Student: The target is an ArsR/SmtB family transcription factor from Bacillus.

Target sequence: MDELKKEAALLRVLAHPVRLRLLHVLIQSRQCTVTELFHILEVPKSTISQHLTILKSLDVVCSRRKGAEKLYQVHNKTVNRIIQILL

Starting minibinder: MFDVFEEYKYFLREMLRYAKNPKEYREFIKENESELRELVEVAKELLEKDGDKLDEDEYLILLAFIVMVEDYFQ

Predicted starting complex, target first:
Amino acid sequence: MDELKKEAALLRVLAHPVRLRLLHVLIQSRQCTVTELFHILEVPKSTISQHLTILKSLDVVCSRRKGAEKLYQVHNKTVNRIIQILL
Amino acid sequence: MFDVFEEYKYFLREMLRYAKNPKEYREFIKENESELRELVEVAKELLEKDGDKLDEDEYLILLAFIVMVEDYFQ
Repeated sequence: MDELKKEAALLRVLAHPVRLRLLHVLIQSRQCTVTELFHILEVPKSTISQHLTILKSLDVVCSRRKGAEKLYQVHNKTVNRIIQILL
Repeated sequence: MFDVFEEYKYFLREMLRYAKNPKEYREFIKENESELRELVEVAKELLEKDGDKLDEDEYLILLAFIVMVEDYFQ
């Protein structure tokens, strides 16, 4: 019972259409910068950055520096698995 | 032969497809509200009564469906 509630709370990250689309693109592309996400999603970079900050604080995504930009990818295995099933 | 799991995947894929346009996402959910609510109740019953018998993918798909649909309506 408590495990279902814990997983459900984590999965609320999927309940926002911008975050859902962002996670889908990250999983399909394996990794993206904010600029790449901007061109794919056609959502303002500031909105993308805000959602990535939320996702990073929840350990759903991680980032690493590549030159002047950060590369983001999905870190959480449960989120990754759900999106992969839908592909 | 019908696969109930495929019906949940169908609606999740549609939600993913409409996610690029928040207005279309909202419209899709609203137009299918009764079906989505019924499917949520079926999914909750499956998790409660047969959760141990579901494989991992079935479990995750049902849980994701419940969370995403209920969050929208509440």

Tutor: All the structures and effects we discuss come from computational prediction, and nothing has been measured.

Student: What does P22V, in the binder's second helix, do?

Tutor: It is predicted to improve binding greatly. Proline makes no lasting contact with the target, whereas valine rests against target P17. That small hydrophobic contact probably helps, and replacing proline may also steady the helix. Although binder Y59 stops packing against target E7, the P22V design becomes the parent sequence.

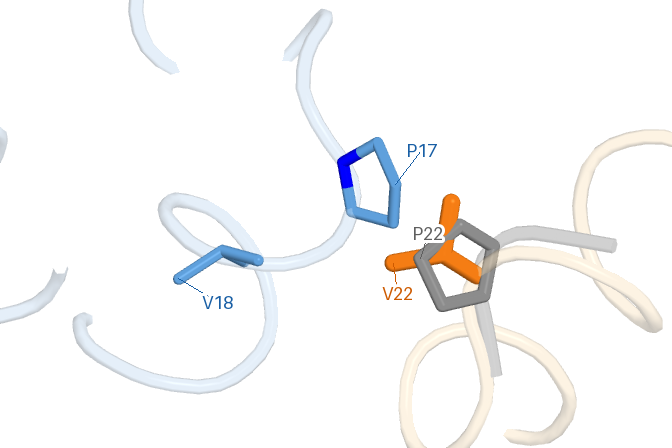
P22V beside target P17 and V18, with the old side chain in gray, the new one in orange and target residues in blue. Here and below, any dashes link polar atoms that lie close in one sampled model; the text counts only contacts that most of the models share.

Student: What about Y59R, in the third helix?

Tutor: Predicted binding is essentially unchanged. Tyrosine lies against target L4 and hydrogen-bonds to target E7, while arginine gives up L4 and forms a salt bridge with E7. Meanwhile, binder D71 loses its salt bridge to target R12. The gains and losses may cancel, and the parent sequence stays.

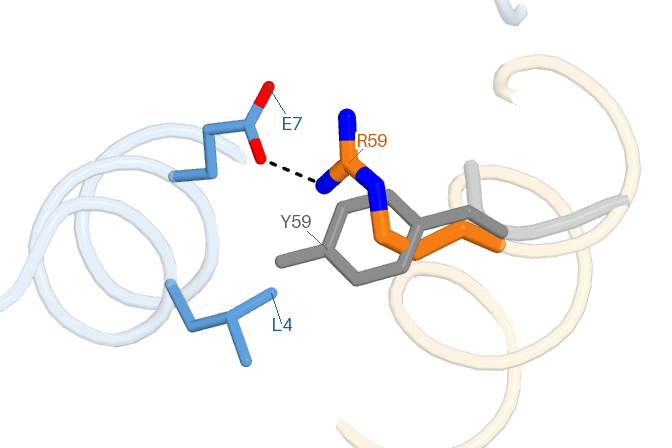
Y59R with target L4 and E7.

Student: How do L12I, Y25F and M68F fare together, one in each helix?

Tutor: That design is predicted to bind much worse and is dropped. Binder I12 still meets target L86, and F25 still meets target P17. F68 keeps methionine's contacts with target L14, A15 and L20 and adds L11 and L86. Binder L16 also reaches target L87, and binder E56 pairs with target R81. However, binder R13 loses its hold on the target's C-terminal end, including hydrogen bonds to the backbone of I85 and L86. That loss may outweigh the gains, but no single mutation can be blamed.

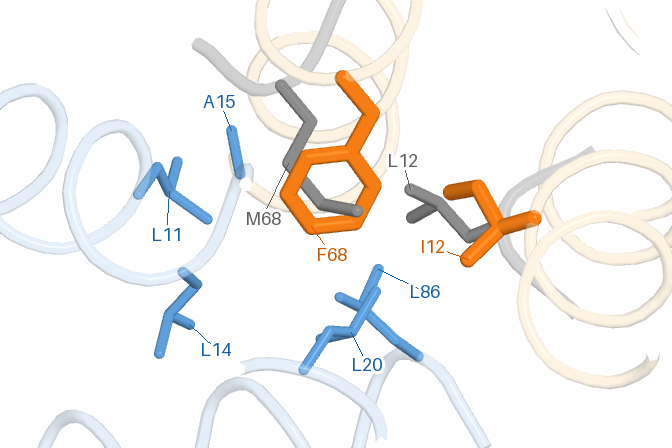
M68F and L12I with target L11, L14, A15, L20 and L86.

Student: And L60M, in the third helix?

Tutor: It is predicted to impair binding, so leucine stays. Leucine sits against target R81 and I82, while methionine keeps I82 but trades R81 for T78. The branched, less flexible leucine may fit this spot more snugly.

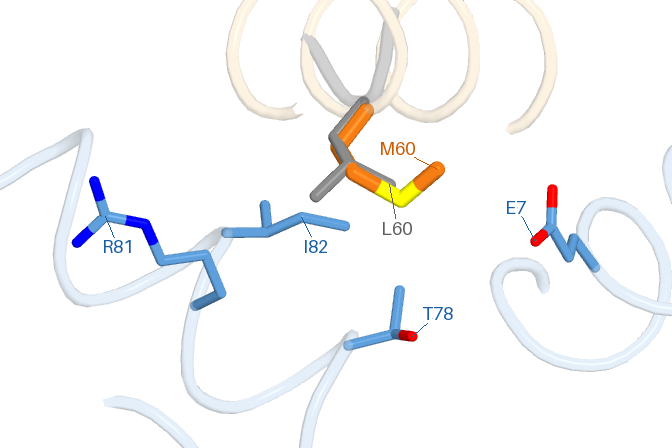
L60M with target E7, T78, R81 and I82.

Student: What happens with R13Q and L16K in the first helix, plus M68I in the third?

Tutor: The design is predicted to bind far worse and is discarded. In the parent sequence, R13 bonds to the backbone of target I85 and L86, L16 touches target L20 and H24, and M68 touches target L14, A15 and L20. The mutant cannot be placed reliably on the target, so its contacts are unknown. Shortening R13 or putting a charge against L20 could be costly, but this round doesn't separate the causes.

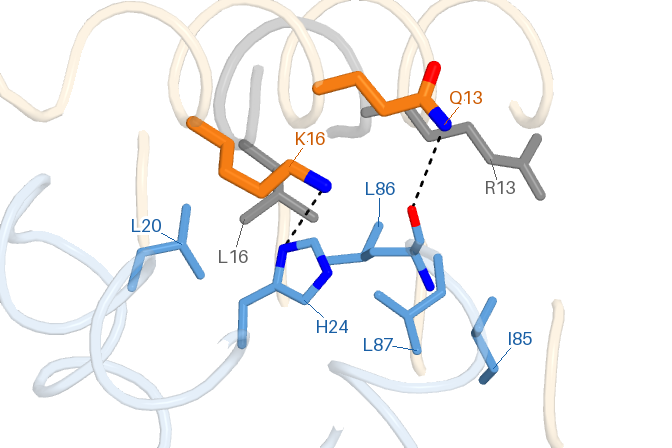
L16K and R13Q with target L20, H24, I85, L86 and L87.

Student: Suppose M68I is combined with F5Y, in the first helix, and Y59R.

Tutor: Together they are predicted to improve binding, and all three enter the parent sequence. Y5 grazes target I85, where phenylalanine had no regular contact. R59 again exchanges tyrosine's contacts for a salt bridge with target E7. I68 keeps target L14 and A15 but lets go of L20, and binder L60 picks up target T78. Y59R alone made little difference, so the benefit may come from the other mutations or from the combination.

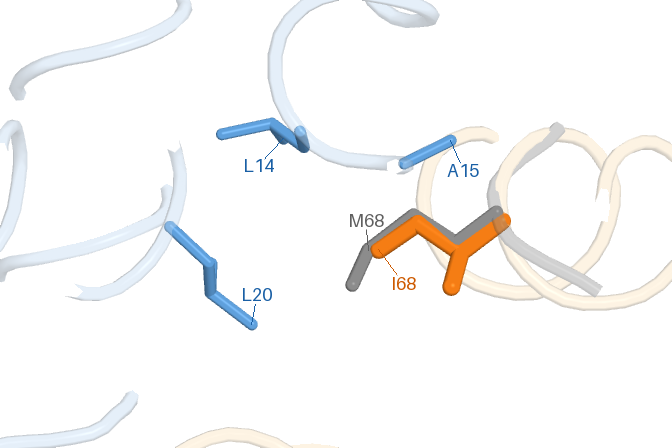
M68I with target L14, A15 and L20.

Student: What does Y25F do by itself?

Tutor: It is predicted to impair binding severely, so tyrosine is kept. Either ring lies against target P17. Elsewhere, binder Y72 gains contact with target A15, including a backbone hydrogen bond, and binder K9 loses target I85. Only a hydroxyl has been removed, so that group seems to matter, though the contacts don't show why. This mutation could also account for much of the decline when it came with L12I and M68F.

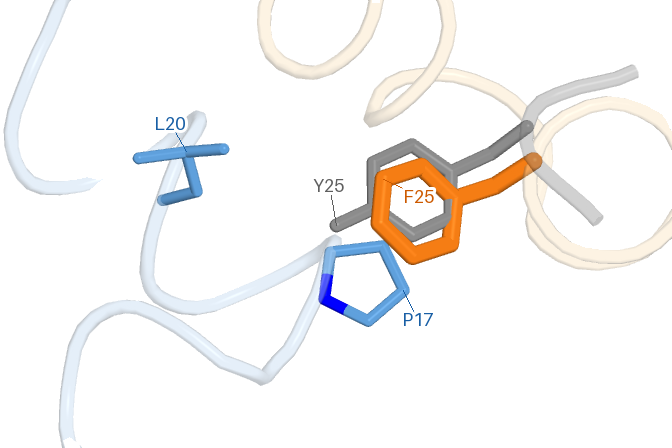
Y25F with target P17 and L20.

Student: How about R13A and A19K in the first helix, with L63F in the third?

Tutor: Much worse binding is predicted, and none of them is kept. Beforehand, R13 holds the target's C-terminal backbone, A19 sits against target P17, and L63 meets target L4 and E7. Afterwards there is no trustworthy arrangement of the complex to inspect. Alanine cannot supply arginine's side-chain hydrogen bonds, and the two larger residues might crowd the interface, but these are only possibilities.

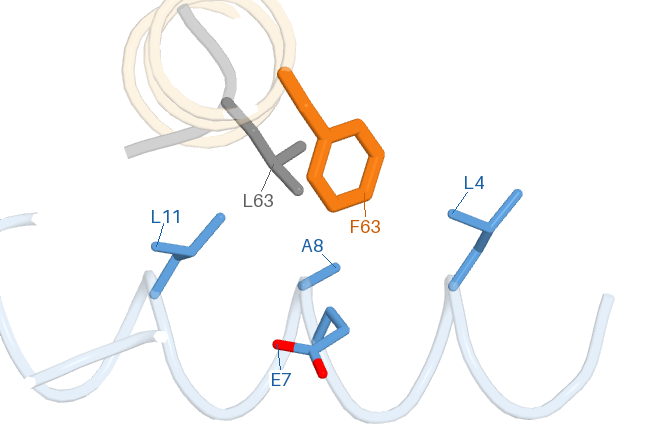
L63F with target L4, E7, A8 and L11.

Student: What is the effect of L16Y?

Tutor: This mutant is predicted to bind far worse, so the parent sequence stands. Tyrosine touches target L20 and H24, just as leucine does. Further away, though, binder K9 and I61 lose target L86, and binder L60 loses target T78. The bulkier ring may shift the binder enough to loosen packing elsewhere.

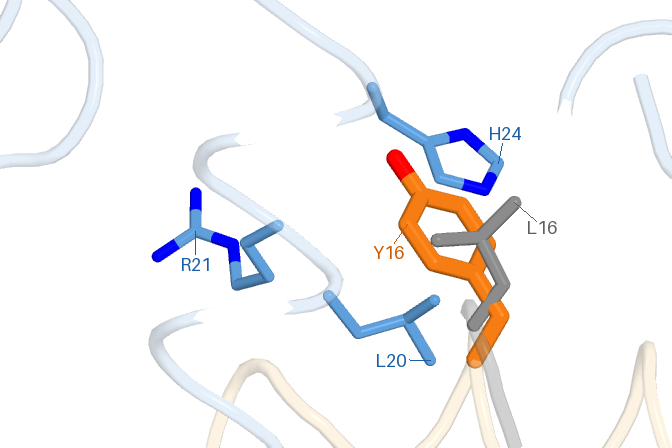
L16Y with target L20, R21 and H24.

Student: And R13E on its own?

Tutor: It too is predicted to impair binding sharply and is rejected. Glutamate still leans on target L86, but the hydrogen bonds to the backbone of I85 and L86 vanish. The same K9, I61 and L60 contacts go as in the previous round. Arginine can donate hydrogen bonds to the carbonyls at the end of a helix, whereas a negatively charged glutamate cannot and may be repelled. Losing that donor could also contribute to the results with glutamine and alanine here.

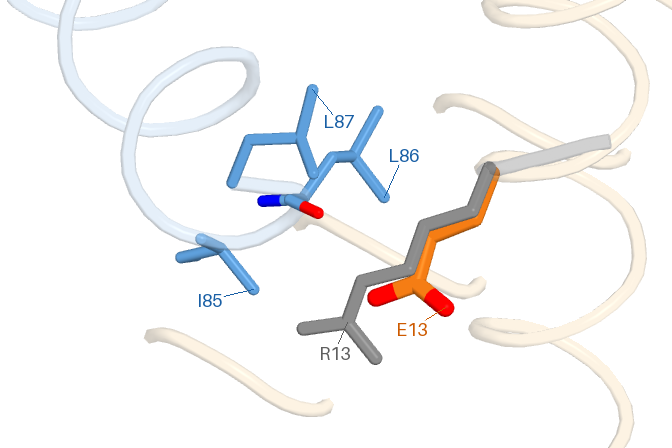
R13E with target I85, L86 and L87.

Student: What about Y72F, near the end of the third helix?

Tutor: It is predicted to bind better and joins the parent sequence. Neither tyrosine nor phenylalanine is in consistent contact with the target here, so the interface doesn't explain the gain. An effect on the binder's own packing is one possibility.

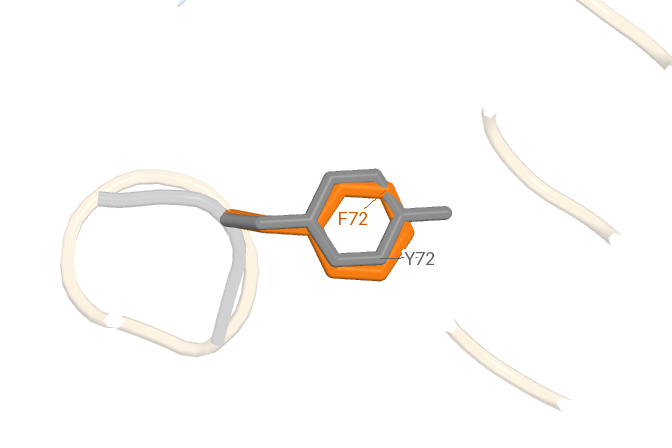
Y72F, with no target residue near enough to be drawn.

Student: How does M15I, in the first helix, turn out?

Tutor: The prediction is for much worse binding, so methionine remains. Both side chains only brush target L20, which tells us little. Isoleucine branches close to the backbone and may fit less comfortably within the binder's helices than flexible methionine.

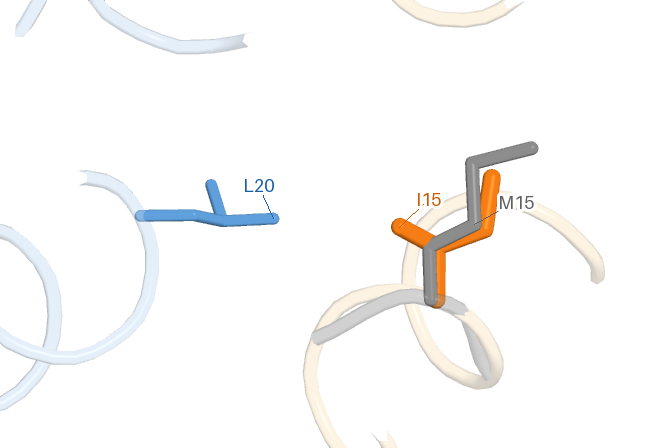
M15I with target L20.

Student: What does D57N do in the third helix?

Tutor: It leaves predicted binding about the same and isn't adopted. Aspartate forms a salt bridge with target R81, asparagine forms a hydrogen bond to it, and both rest against target I85. A polar partner for R81 appears to be enough, even without a negative charge.

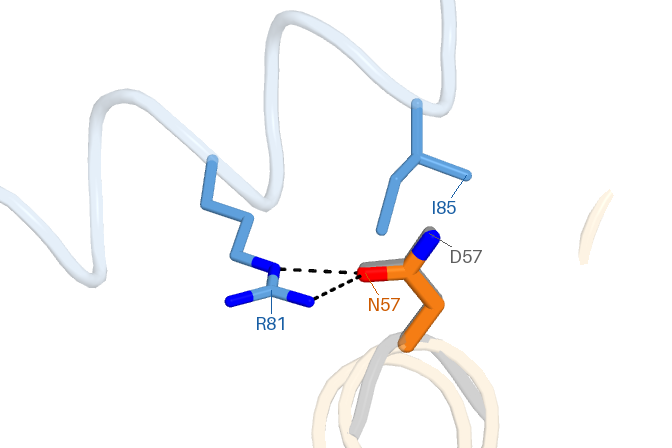
D57N with target R81 and I85.

Student: And F11Y in the first helix, with E27R and E38K in the second?

Tutor: The design is predicted to bind about as well as the parent sequence, which is retained. None of these positions engages the target before or after. That probably explains why the set is tolerated despite two charge reversals.

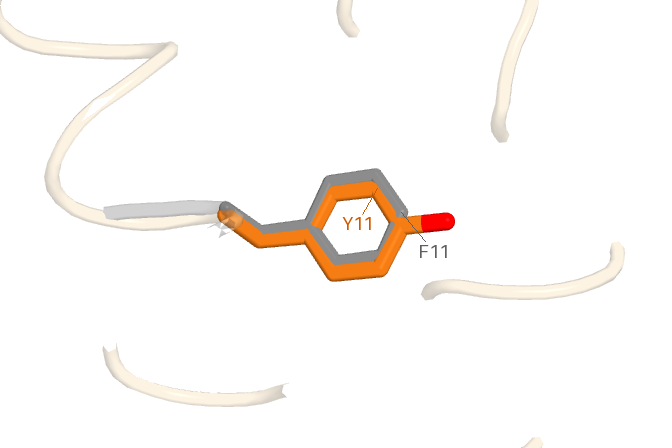
F11Y, with no target residue within drawing range.

Student: What comes of Y25W?

Tutor: Tryptophan is predicted to impair binding, though less than phenylalanine does, and tyrosine stays. All three rings contact target P17, so that contact cannot explain their order. Tryptophan's polar NH might partly stand in for the hydroxyl, but that is conjecture.

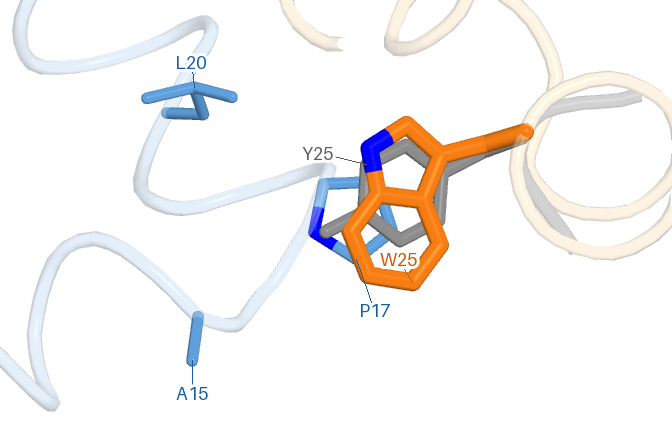
Y25W with target A15, P17 and L20.

Student: What if M15I comes with N21S, in a loop, and K23E, in the second helix?

Tutor: This combination is predicted to bind far worse and is set aside. I15 skims target L20 as methionine does, positions 21 and 23 stay clear of the target, and binder I68 loses target A15. M15I alone could account for the decline, so we learn little about its companions.

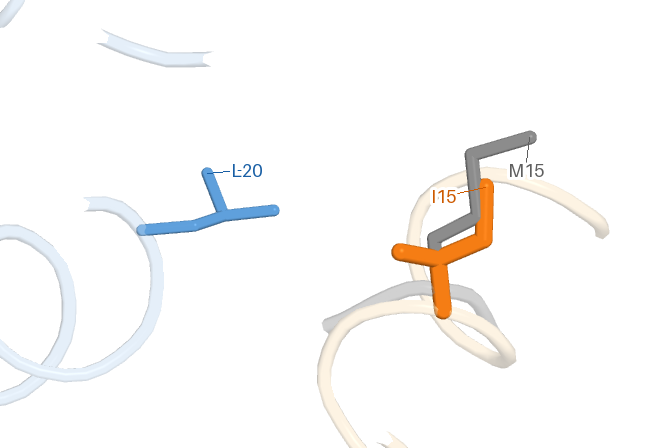
M15I with target L20.

Student: How do L12A and L16M, in the first helix, do with V67T in the third?

Tutor: They are predicted to impair binding heavily and aren't carried forward. In the parent sequence, L12 covers target L86, L16 meets target L20 and H24, and V67 nestles against target A8, L11 and R12. The mutant's position on the target is too uncertain to assign contacts. A smaller residue at 12 and a more polar one at 67 could weaken hydrophobic packing, although no mutation is isolated here.

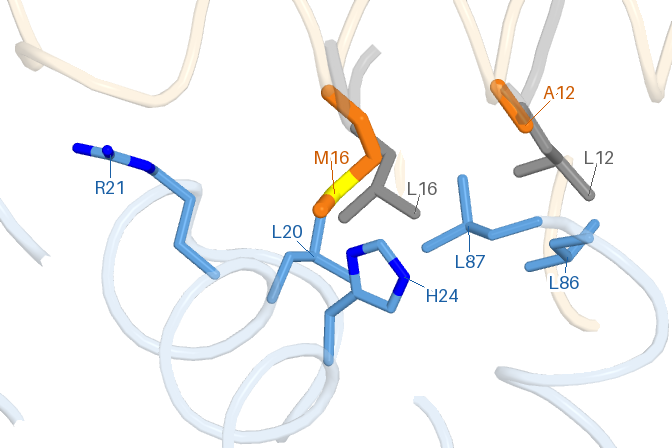
L16M and L12A with target L20, R21, H24, L86 and L87.

Student: And F11Y and M15I with D55S, in a loop?

Tutor: Again the design is predicted to bind much worse, and the parent sequence is unchanged. Positions 11 and 55 have no persistent target contact with either residue, and position 15 still only grazes target L20. M15I is the likeliest cause, given its effect alone.

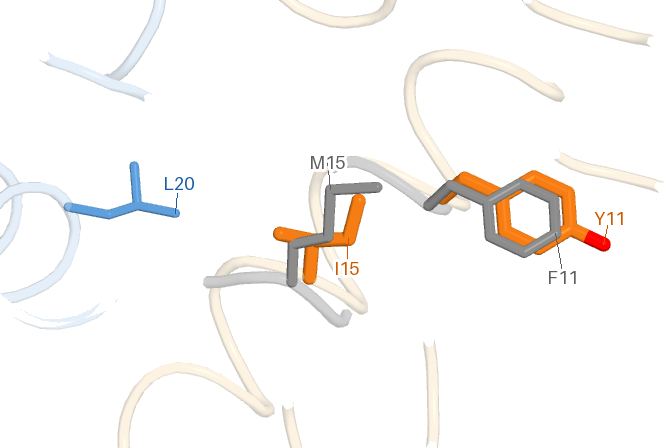
M15I and F11Y with target L20.

Student: Which design comes out best overall?

Tutor: The one carrying F5Y, P22V, Y59R, M68I and Y72F. It is predicted to bind far better than the starting minibinder, and its interface is modelled with confidence.

Final sequence: MFDVYEEYKYFLREMLRYAKNVKEYREFIKENESELRELVEVAKELLEKDGDKLDEDERLILLAFIVIVEDFFQ

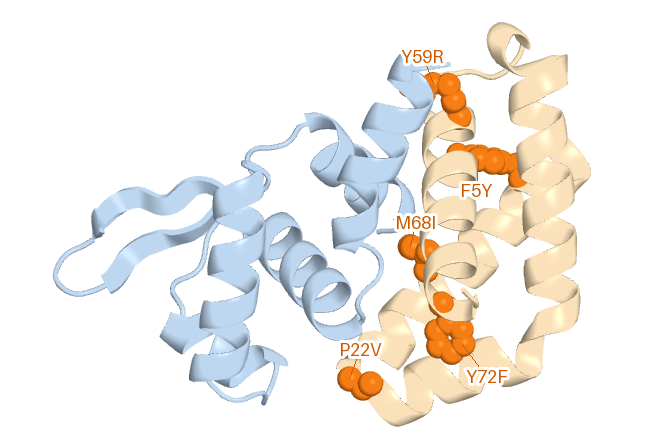
The final complex, with the target in pale blue, the binder in pale orange and side chains that differ from the start as orange spheres.

Student: So what does this target want from a binder?

Tutor: The predictions favor a largely hydrophobic face with a few well-placed polar groups. In the binder's first helix, they favor arginine at 13 to bond with the backbone of target I85 and L86, with L12 alongside against L86. Leucine is preferred to tyrosine at 16, facing target L20 and H24. Around target P17, they favor valine at 22 and tyrosine at 25, with binder A19 and K20 reaching target R21.

The third helix presents aliphatic side chains. Binder L60, I61 and A64 cover the target's R81, I82, I85 and L86, while binder L63, V67 and I68 follow the target's helix from L4 to A15. Of these, only leucine at 60 is supported by a single-mutation comparison. The polar edges look more forgiving: aspartate or asparagine at 57 suits target R81, and tyrosine or arginine at 59 suits target E7.

With little or no target contact, methionine at 15 and phenylalanine at 72 are still favored. The mutations to avoid on their own evidence are R13E, M15I, L16Y, Y25F, Y25W and L60M. Most of these keep their immediate target neighbors, so preserving or adding contacts is not enough to make a design bind better in the predictions.